# A nanobody against an RNA polymerase sigma factor 70 region 4 type 2 domain-containing protein

The target was this *Streptomyces* protein, or possibly one domain of it: MHYQDRYLRYTRARVADAALSRRLVEAALGSVATNWTGILASHCPVAEAWDILGSVIAQAVRTRAVAGRCTNLYRSLPPLQADVVVLRHRLCLSDEQAADLLGVEESVITSQLRMAHRTILRRQQDSQAPEGAAT

The starting nanobody, numbered sequentially rather than by an antibody scheme, was: QVQLQESGGGLVQAGGSLRLSCAASGSSLDFYAVGWYRQAPGKEREQVAGINVWDDTYYADSVKGRFTISRDNDTVYLQMNSLKPEDTAVYYCAAGNYLADADSDDFDYWGQGTQVTVSS

Co-folded model of the target and the binder:
Amino acid sequence: MHYQDRYLRYTRARVADAALSRRLVEAALGSVATNWTGILASHCPVAEAWDILGSVIAQAVRTRAVAGRCTNLYRSLPPLQADVVVLRHRLCLSDEQAADLLGVEESVITSQLRMAHRTILRRQQDSQAPEGAAT
Amino acid sequence: QVQLQESGGGLVQAGGSLRLSCAASGSSLDFYAVGWYRQAPGKEREQVAGINVWDDTYYADSVKGRFTISRDNDTVYLQMNSLKPEDTAVYYCAAGNYLADADSDDFDYWGQGTQVTVSS
């Protein structure tokens, strides 16, 4: 299945251990199944399922149940922006593939990525002396 | 311009351990790819370890299993275990673009280096 495979790829980018990554995806899909009727009735079931996966991962990393990866990104960026950076640049998904996975429009992917890049560049400029950098 | 500072070098007997630290002056390395390099007298500088912003790591074959690169908030570390006389060198940290690979050879900023000496 496309979604389960991409869920696992994303989770392996966020969690150091492959076996624990599979268990987190299974837990998220189990929660989706338990709440299936409510999710189907929602405005966007794909986005709800994504939020469940994100919550399961964030909880596990926050409580130290798993060792996290990319924690610098998730500490420094809003979660949606960090997700878009990971999906587009770490996993090399297209704008369309990332949008499909998150349950959002492609324009959301492009705008969030642009905002994330501005934040990253601003943070790097704050750490650099500005001398001799002007053009 | 980012100024990097290494610390933690010194003299250690073979089989011993050292931990090197790399920090940017008044700033954070969170959005940098970071590499550790070493250069022994009369030899070319070589990359021994690297870490990108995704926490992917690179190690040279000569140090695999003995060295560990890690990131903790605004500092990057190189844990060096089971040190050998061949590891004697000046060790440098380097930092570059947040999209650079862990084994990048095109880093923009370099530290002044810290001496590591491993005696038999």

All structures and binding effects described here were inferred by computation, not observed in experiments.

## CDR1 and CDR3 against the target helices

The first candidate carried D30W. In CDR1, D30 lay against target N72 and formed a salt bridge with target R75. Binding was predicted to be impaired. W30 touched target S76 and R123 and hydrogen-bonded through its backbone to N72, but the salt bridge was gone and binder F31 lost contact with S76 and R123. The indole probably displaced its neighbour while giving up a useful charge.

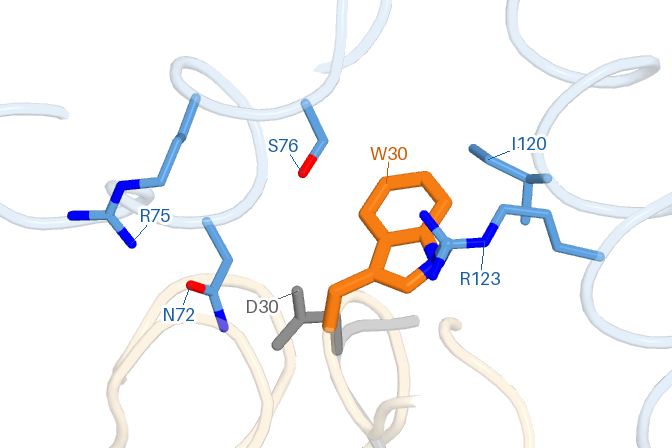
D30W is shown with target N72, R75, S76 and R123, with the old side chain gray, the new one orange and target residues blue. Throughout, dashed lines are the polar contacts of just the one model drawn; the text goes by what most predictions agree on, which may be fewer bonds.

Y98L altered a CDR3 tyrosine that rested on target I120. Predicted affinity was far lower than that of the parent sequence, still the starting design. No reliable pose emerged, so the contacts could not explain why another hydrophobic residue fared so poorly.

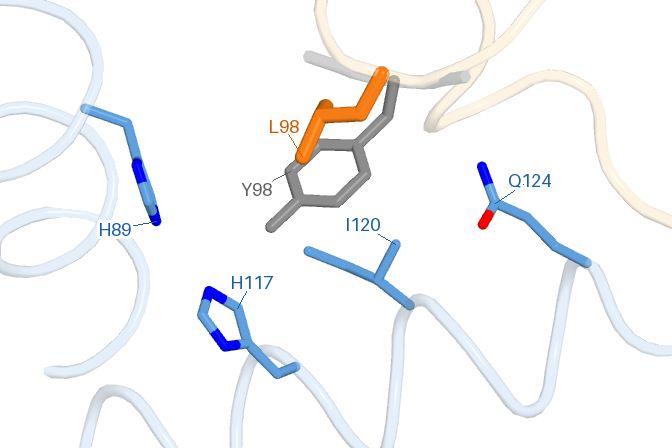
Y98L is shown with target H89, H117, I120 and Q124.

Y98S put a small hydroxyl side chain in place of the same ring. When it was introduced, the prediction was much looser binding. The placement of the nanobody was uncertain, though serine would offer target I120 little nonpolar surface.

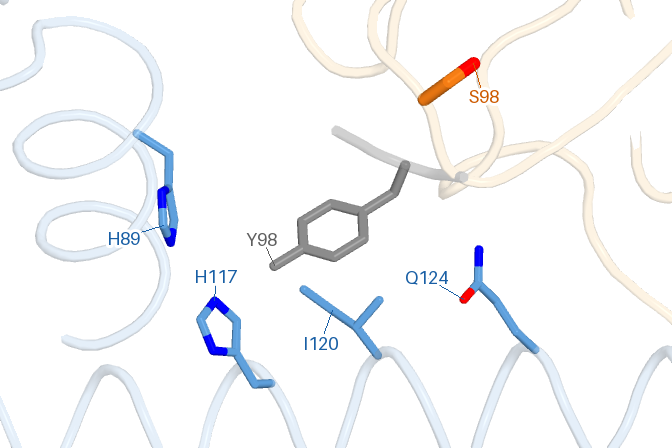
Y98S is laid onto the parent pose beside target H89, H117, I120 and Q124.

L99E changed the adjacent CDR3 leucine, which leaned on target H89. Modelled with the target, this candidate seemed a far weaker binder. It had no dependable pose, but a carboxylate may have been costly to shield from water at a packing contact.

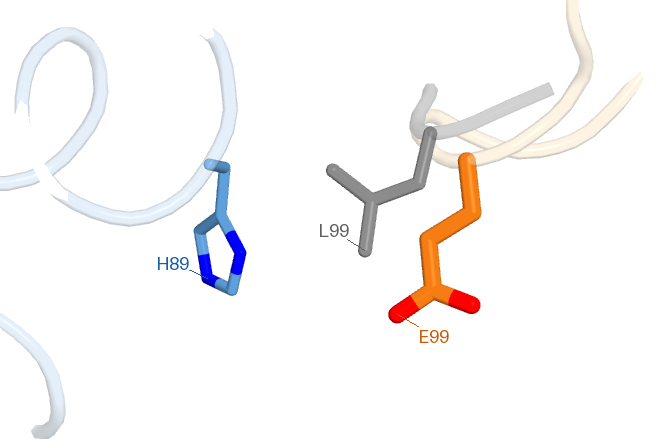
L99E is laid onto the parent pose beside target H89.

Y98N replaced the ring on target I120 with a short amide. Recognition of the target was predicted to deteriorate sharply. The complex could not be modelled with confidence; possibly the amide was a poor partner for isoleucine.

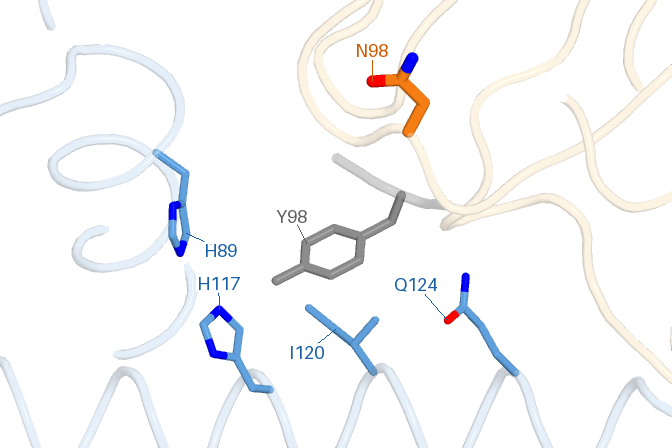
Y98N is laid onto the parent pose beside target H89, H117, I120 and Q124.

D30Y exchanged the acidic partner of target R75 for a phenol. In the model, this candidate seemed to bind less strongly than the parent sequence, and its pose was doubtful. Like tryptophan, tyrosine could not keep the salt bridge, which suggested that the charge mattered.

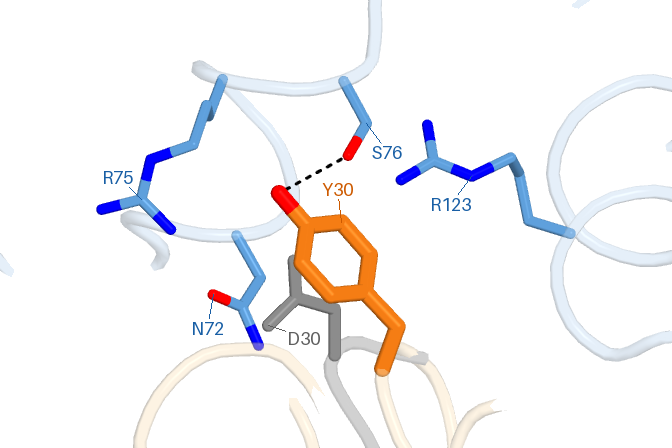
D30Y is shown with target N72, R75, S76 and R123.

F31W enlarged a CDR1 ring nestled among target L73, S76, L77, I120, R123 and Q124, at a position whose backbone also hydrogen-bonded to Q124. Predicted binding was severely impaired, and no convincing complex was found. A site so closely surrounded may have had no room for an indole.

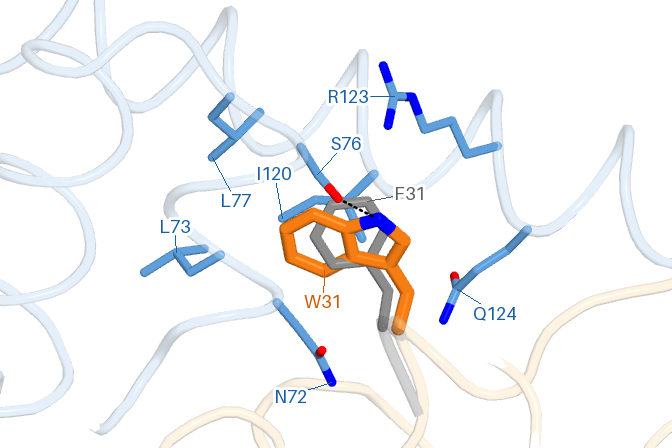
F31W is shown with target N72, L73, S76, L77, I120, R123 and Q124.

Y98K substituted a flexible, positive side chain for the tyrosine on target I120. Computed affinity fell far below that of the parent sequence. The binding geometry was unresolved, although an added positive charge would plausibly be unwelcome on this arginine-rich surface.

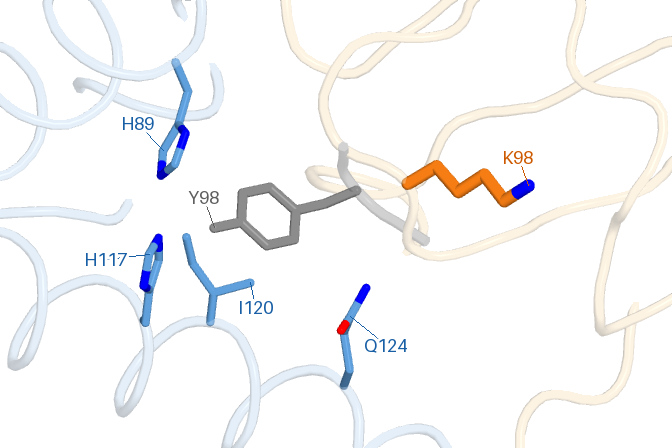
Y98K is laid onto the parent pose beside target H89, H117, I120 and Q124.

## CDR2 and the surface around target C70

D56K reversed the charge of a CDR2 aspartate that formed salt bridges with target R69 and R90. With this mutation, much looser binding was expected. No trustworthy pose was obtained, but turning two attractions into repulsions was a likely cause.

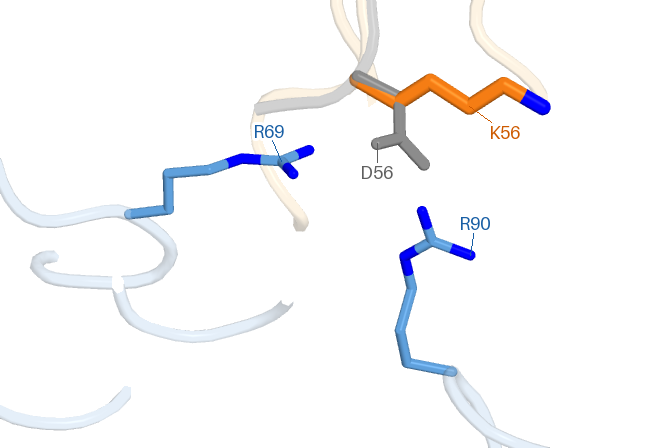
D56K is laid onto the parent pose beside target R69 and R90.

W54Q removed an indole that spanned target C70, L73, V85, V86, H89 and R90, while the residue's backbone hydrogen-bonded to target R69. The modelled candidate appeared to be a much weaker binder and had no well-defined pose. Glutamine, smaller and polar, probably could not cover this largely hydrophobic patch.

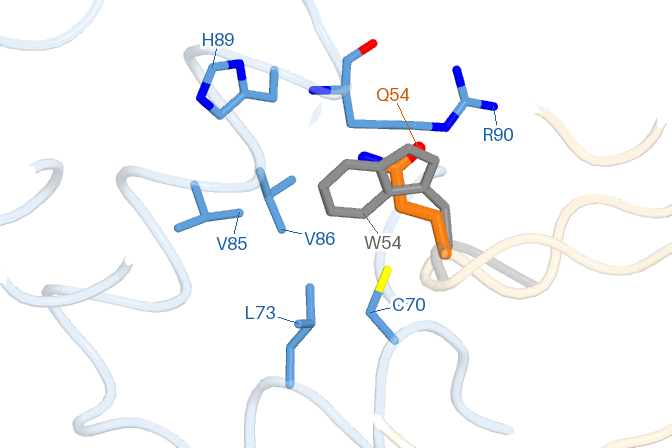
W54Q is laid onto the parent pose beside target C70, L73, V85, V86, H89 and R90.

V53A trimmed a CDR2 valine that only grazed target C70. Recognition was predicted to deteriorate. The A53 backbone gained a hydrogen bond to target N72, but binder W54 lost its contact with target V86 and its backbone bond to R69. Valine may therefore have served mainly to position its neighbour.

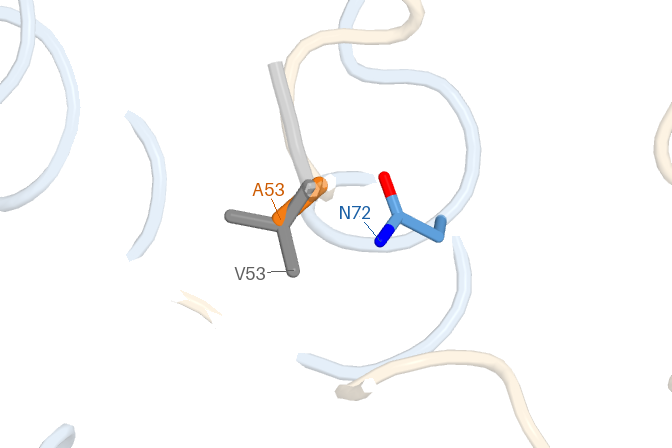
V53A is shown with target N72.

## Contacts near target Q124 and H89

Y98T placed a small, branched side chain where tyrosine met target I120. This candidate seemed, by prediction, to bind about as strongly as the parent sequence, and it was not carried forward. T98 kept the I120 contact and added a hydrogen bond to target Q124, while binder L99 lost touch with H89. Threonine's methyl and hydroxyl groups may together have compensated for the ring, a combination that serine and leucine lacked.

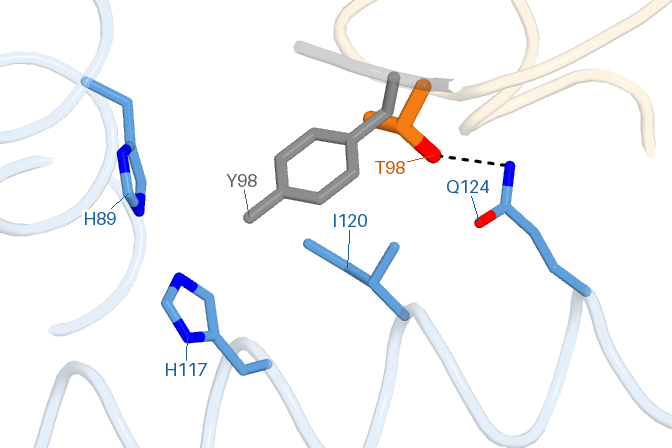
Y98T is shown with target H89, H117, I120 and Q124.

Y32W changed a CDR1 tyrosine that lay against target Q124 and hydrogen-bonded to its backbone. Binding was predicted to be preserved, and the parent sequence was retained. W32 kept the packing without the hydrogen bond, suggesting that the bond was dispensable when a large ring remained.

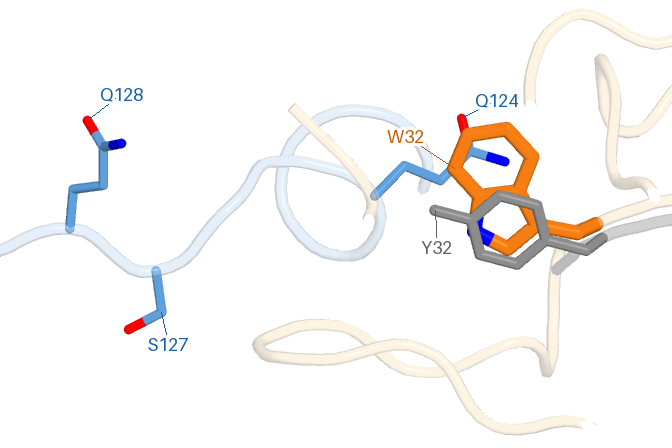
Y32W is shown with target Q124, S127 and Q128.

L99K put a positive charge in place of the leucine on target H89. Predicted affinity was lower than that of the parent sequence, and the pose was unreliable. Because glutamate had also fared badly, more so than lysine, this position appeared to prefer an uncharged side chain.

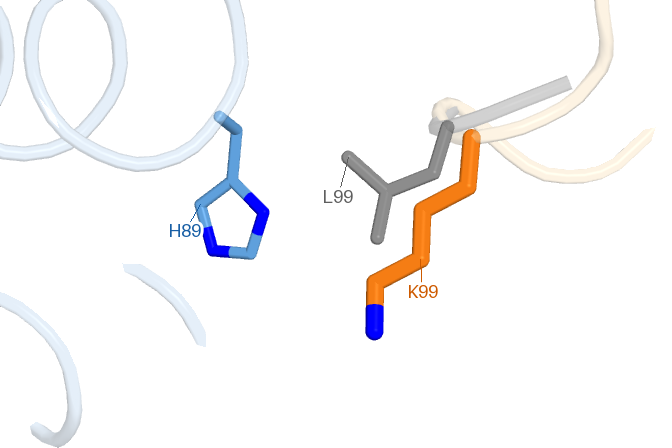
L99K is shown with target H89.

## The polar patch from target C70 to R75

D55N neutralized a CDR2 aspartate that hydrogen-bonded to the backbone of target C70. Once it was introduced, the calculation pointed to far looser binding, with no credible pose. Asparagine is nearly the same size, so the likely cause was the loss of negative charge near target R69 or of a strong hydrogen-bond acceptor.

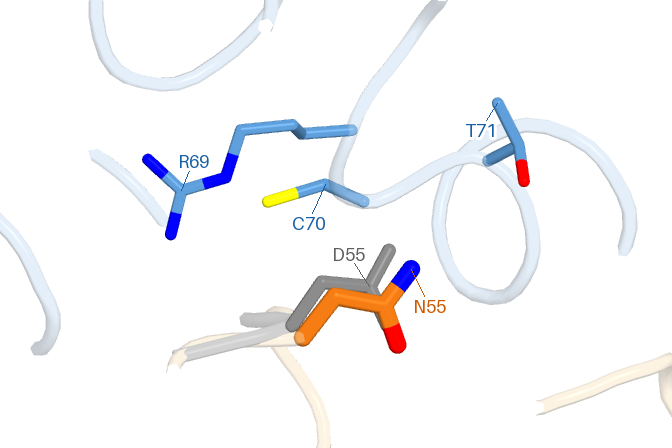
D55N is laid onto the parent pose beside target R69, C70 and T71.

D30E lengthened by one methylene the acid that touched target N72 and paired with R75. Modelled in the complex, this candidate seemed a far stronger binder, and it became the parent sequence. E30 kept both contacts, added a salt bridge to target R123, and hydrogen-bonded to S76 and, through its backbone, to N72.

Elsewhere, binder D55 gained a hydrogen bond to the backbone of target T71, and binder N73 packed against and hydrogen-bonded to target R75. Binder W54 lost its backbone bond to target R69. The extra reach probably let one carboxylate serve two arginines, which neither aromatic substitute could do.

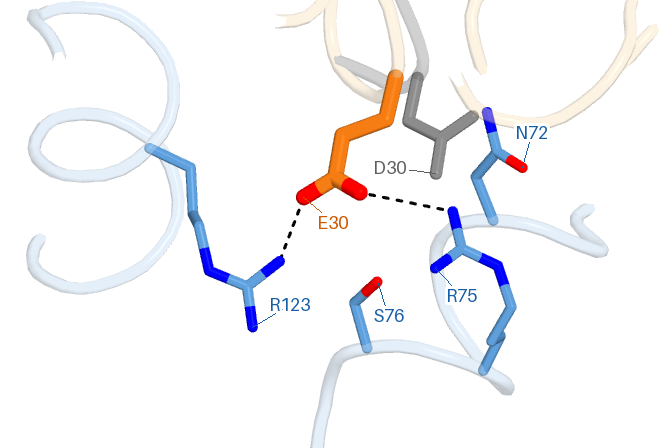
D30E is shown with target N72, R75, S76 and R123.

## CDR3 beside target H117 and I120

Y98W was made on the D30E background, where Y98 rested on target I120 and also hydrogen-bonded to H117. Recognition was predicted to improve, and the mutation was kept. W98 gave up the hydrogen bond but packed against target V85, H89, H117 and I120. The broader ring probably filled space that tyrosine had left open.

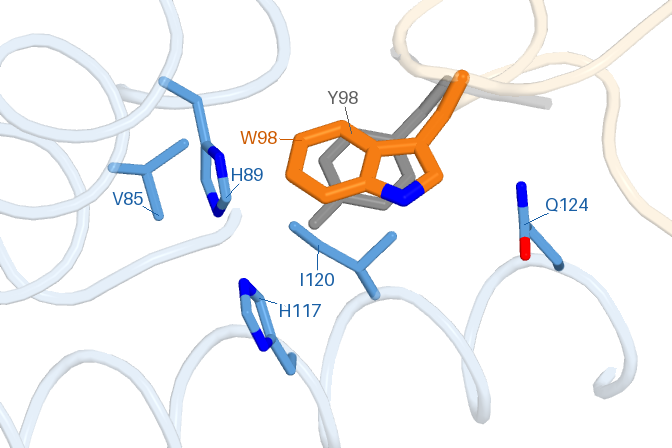
Y98W is shown with target V85, H89, H117, I120 and Q124.

## The assembled interface

The best design, D30E+Y98W, had a confidently modelled interface and was predicted to bind far better than the starting nanobody. Its sequence was: QVQLQESGGGLVQAGGSLRLSCAASGSSLEFYAVGWYRQAPGKEREQVAGINVWDDTYYADSVKGRFTISRDNDTVYLQMNSLKPEDTAVYYCAAGNWLADADSDDFDYWGQGTQVTVSS

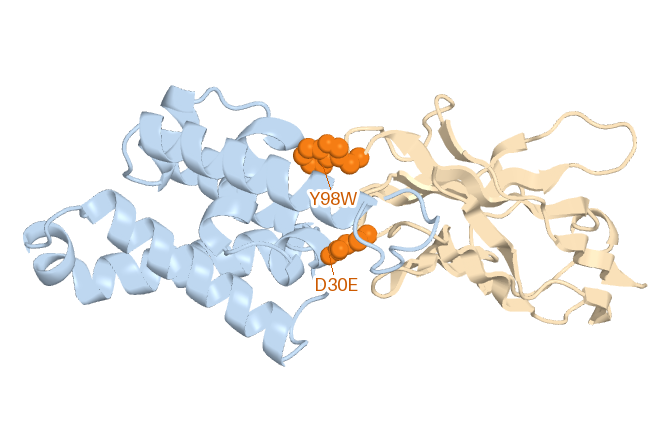
The final complex is shown with the target pale blue, the binder pale orange and the side chains of D30E+Y98W as orange spheres.

The predictions favored a binder with aromatic residues on the target's hydrophobic surfaces and acids facing its arginines. Binder F31 and W54 made the broadest contacts, on either side of target L73, and W98 extended the packing from target V85 to I120. Among the acids, E30 reached target R75 and R123, D56 paired with R69 and R90, and D55 bonded to the loop-to-helix turn at C70 and T71. In supporting roles, the models preferred valine at binder position 53 and leucine at 99, and accepted tyrosine or tryptophan at 32.

The changes to avoid, by these predictions, were removing the negative charge at binder position 30, 55 or 56, enlarging F31, shrinking V53, replacing W54 with a smaller polar residue, and placing either charge at 99. At position 98, leucine, serine, asparagine and lysine were strongly disfavored, threonine matched tyrosine, and tryptophan, tested only alongside E30, was preferred.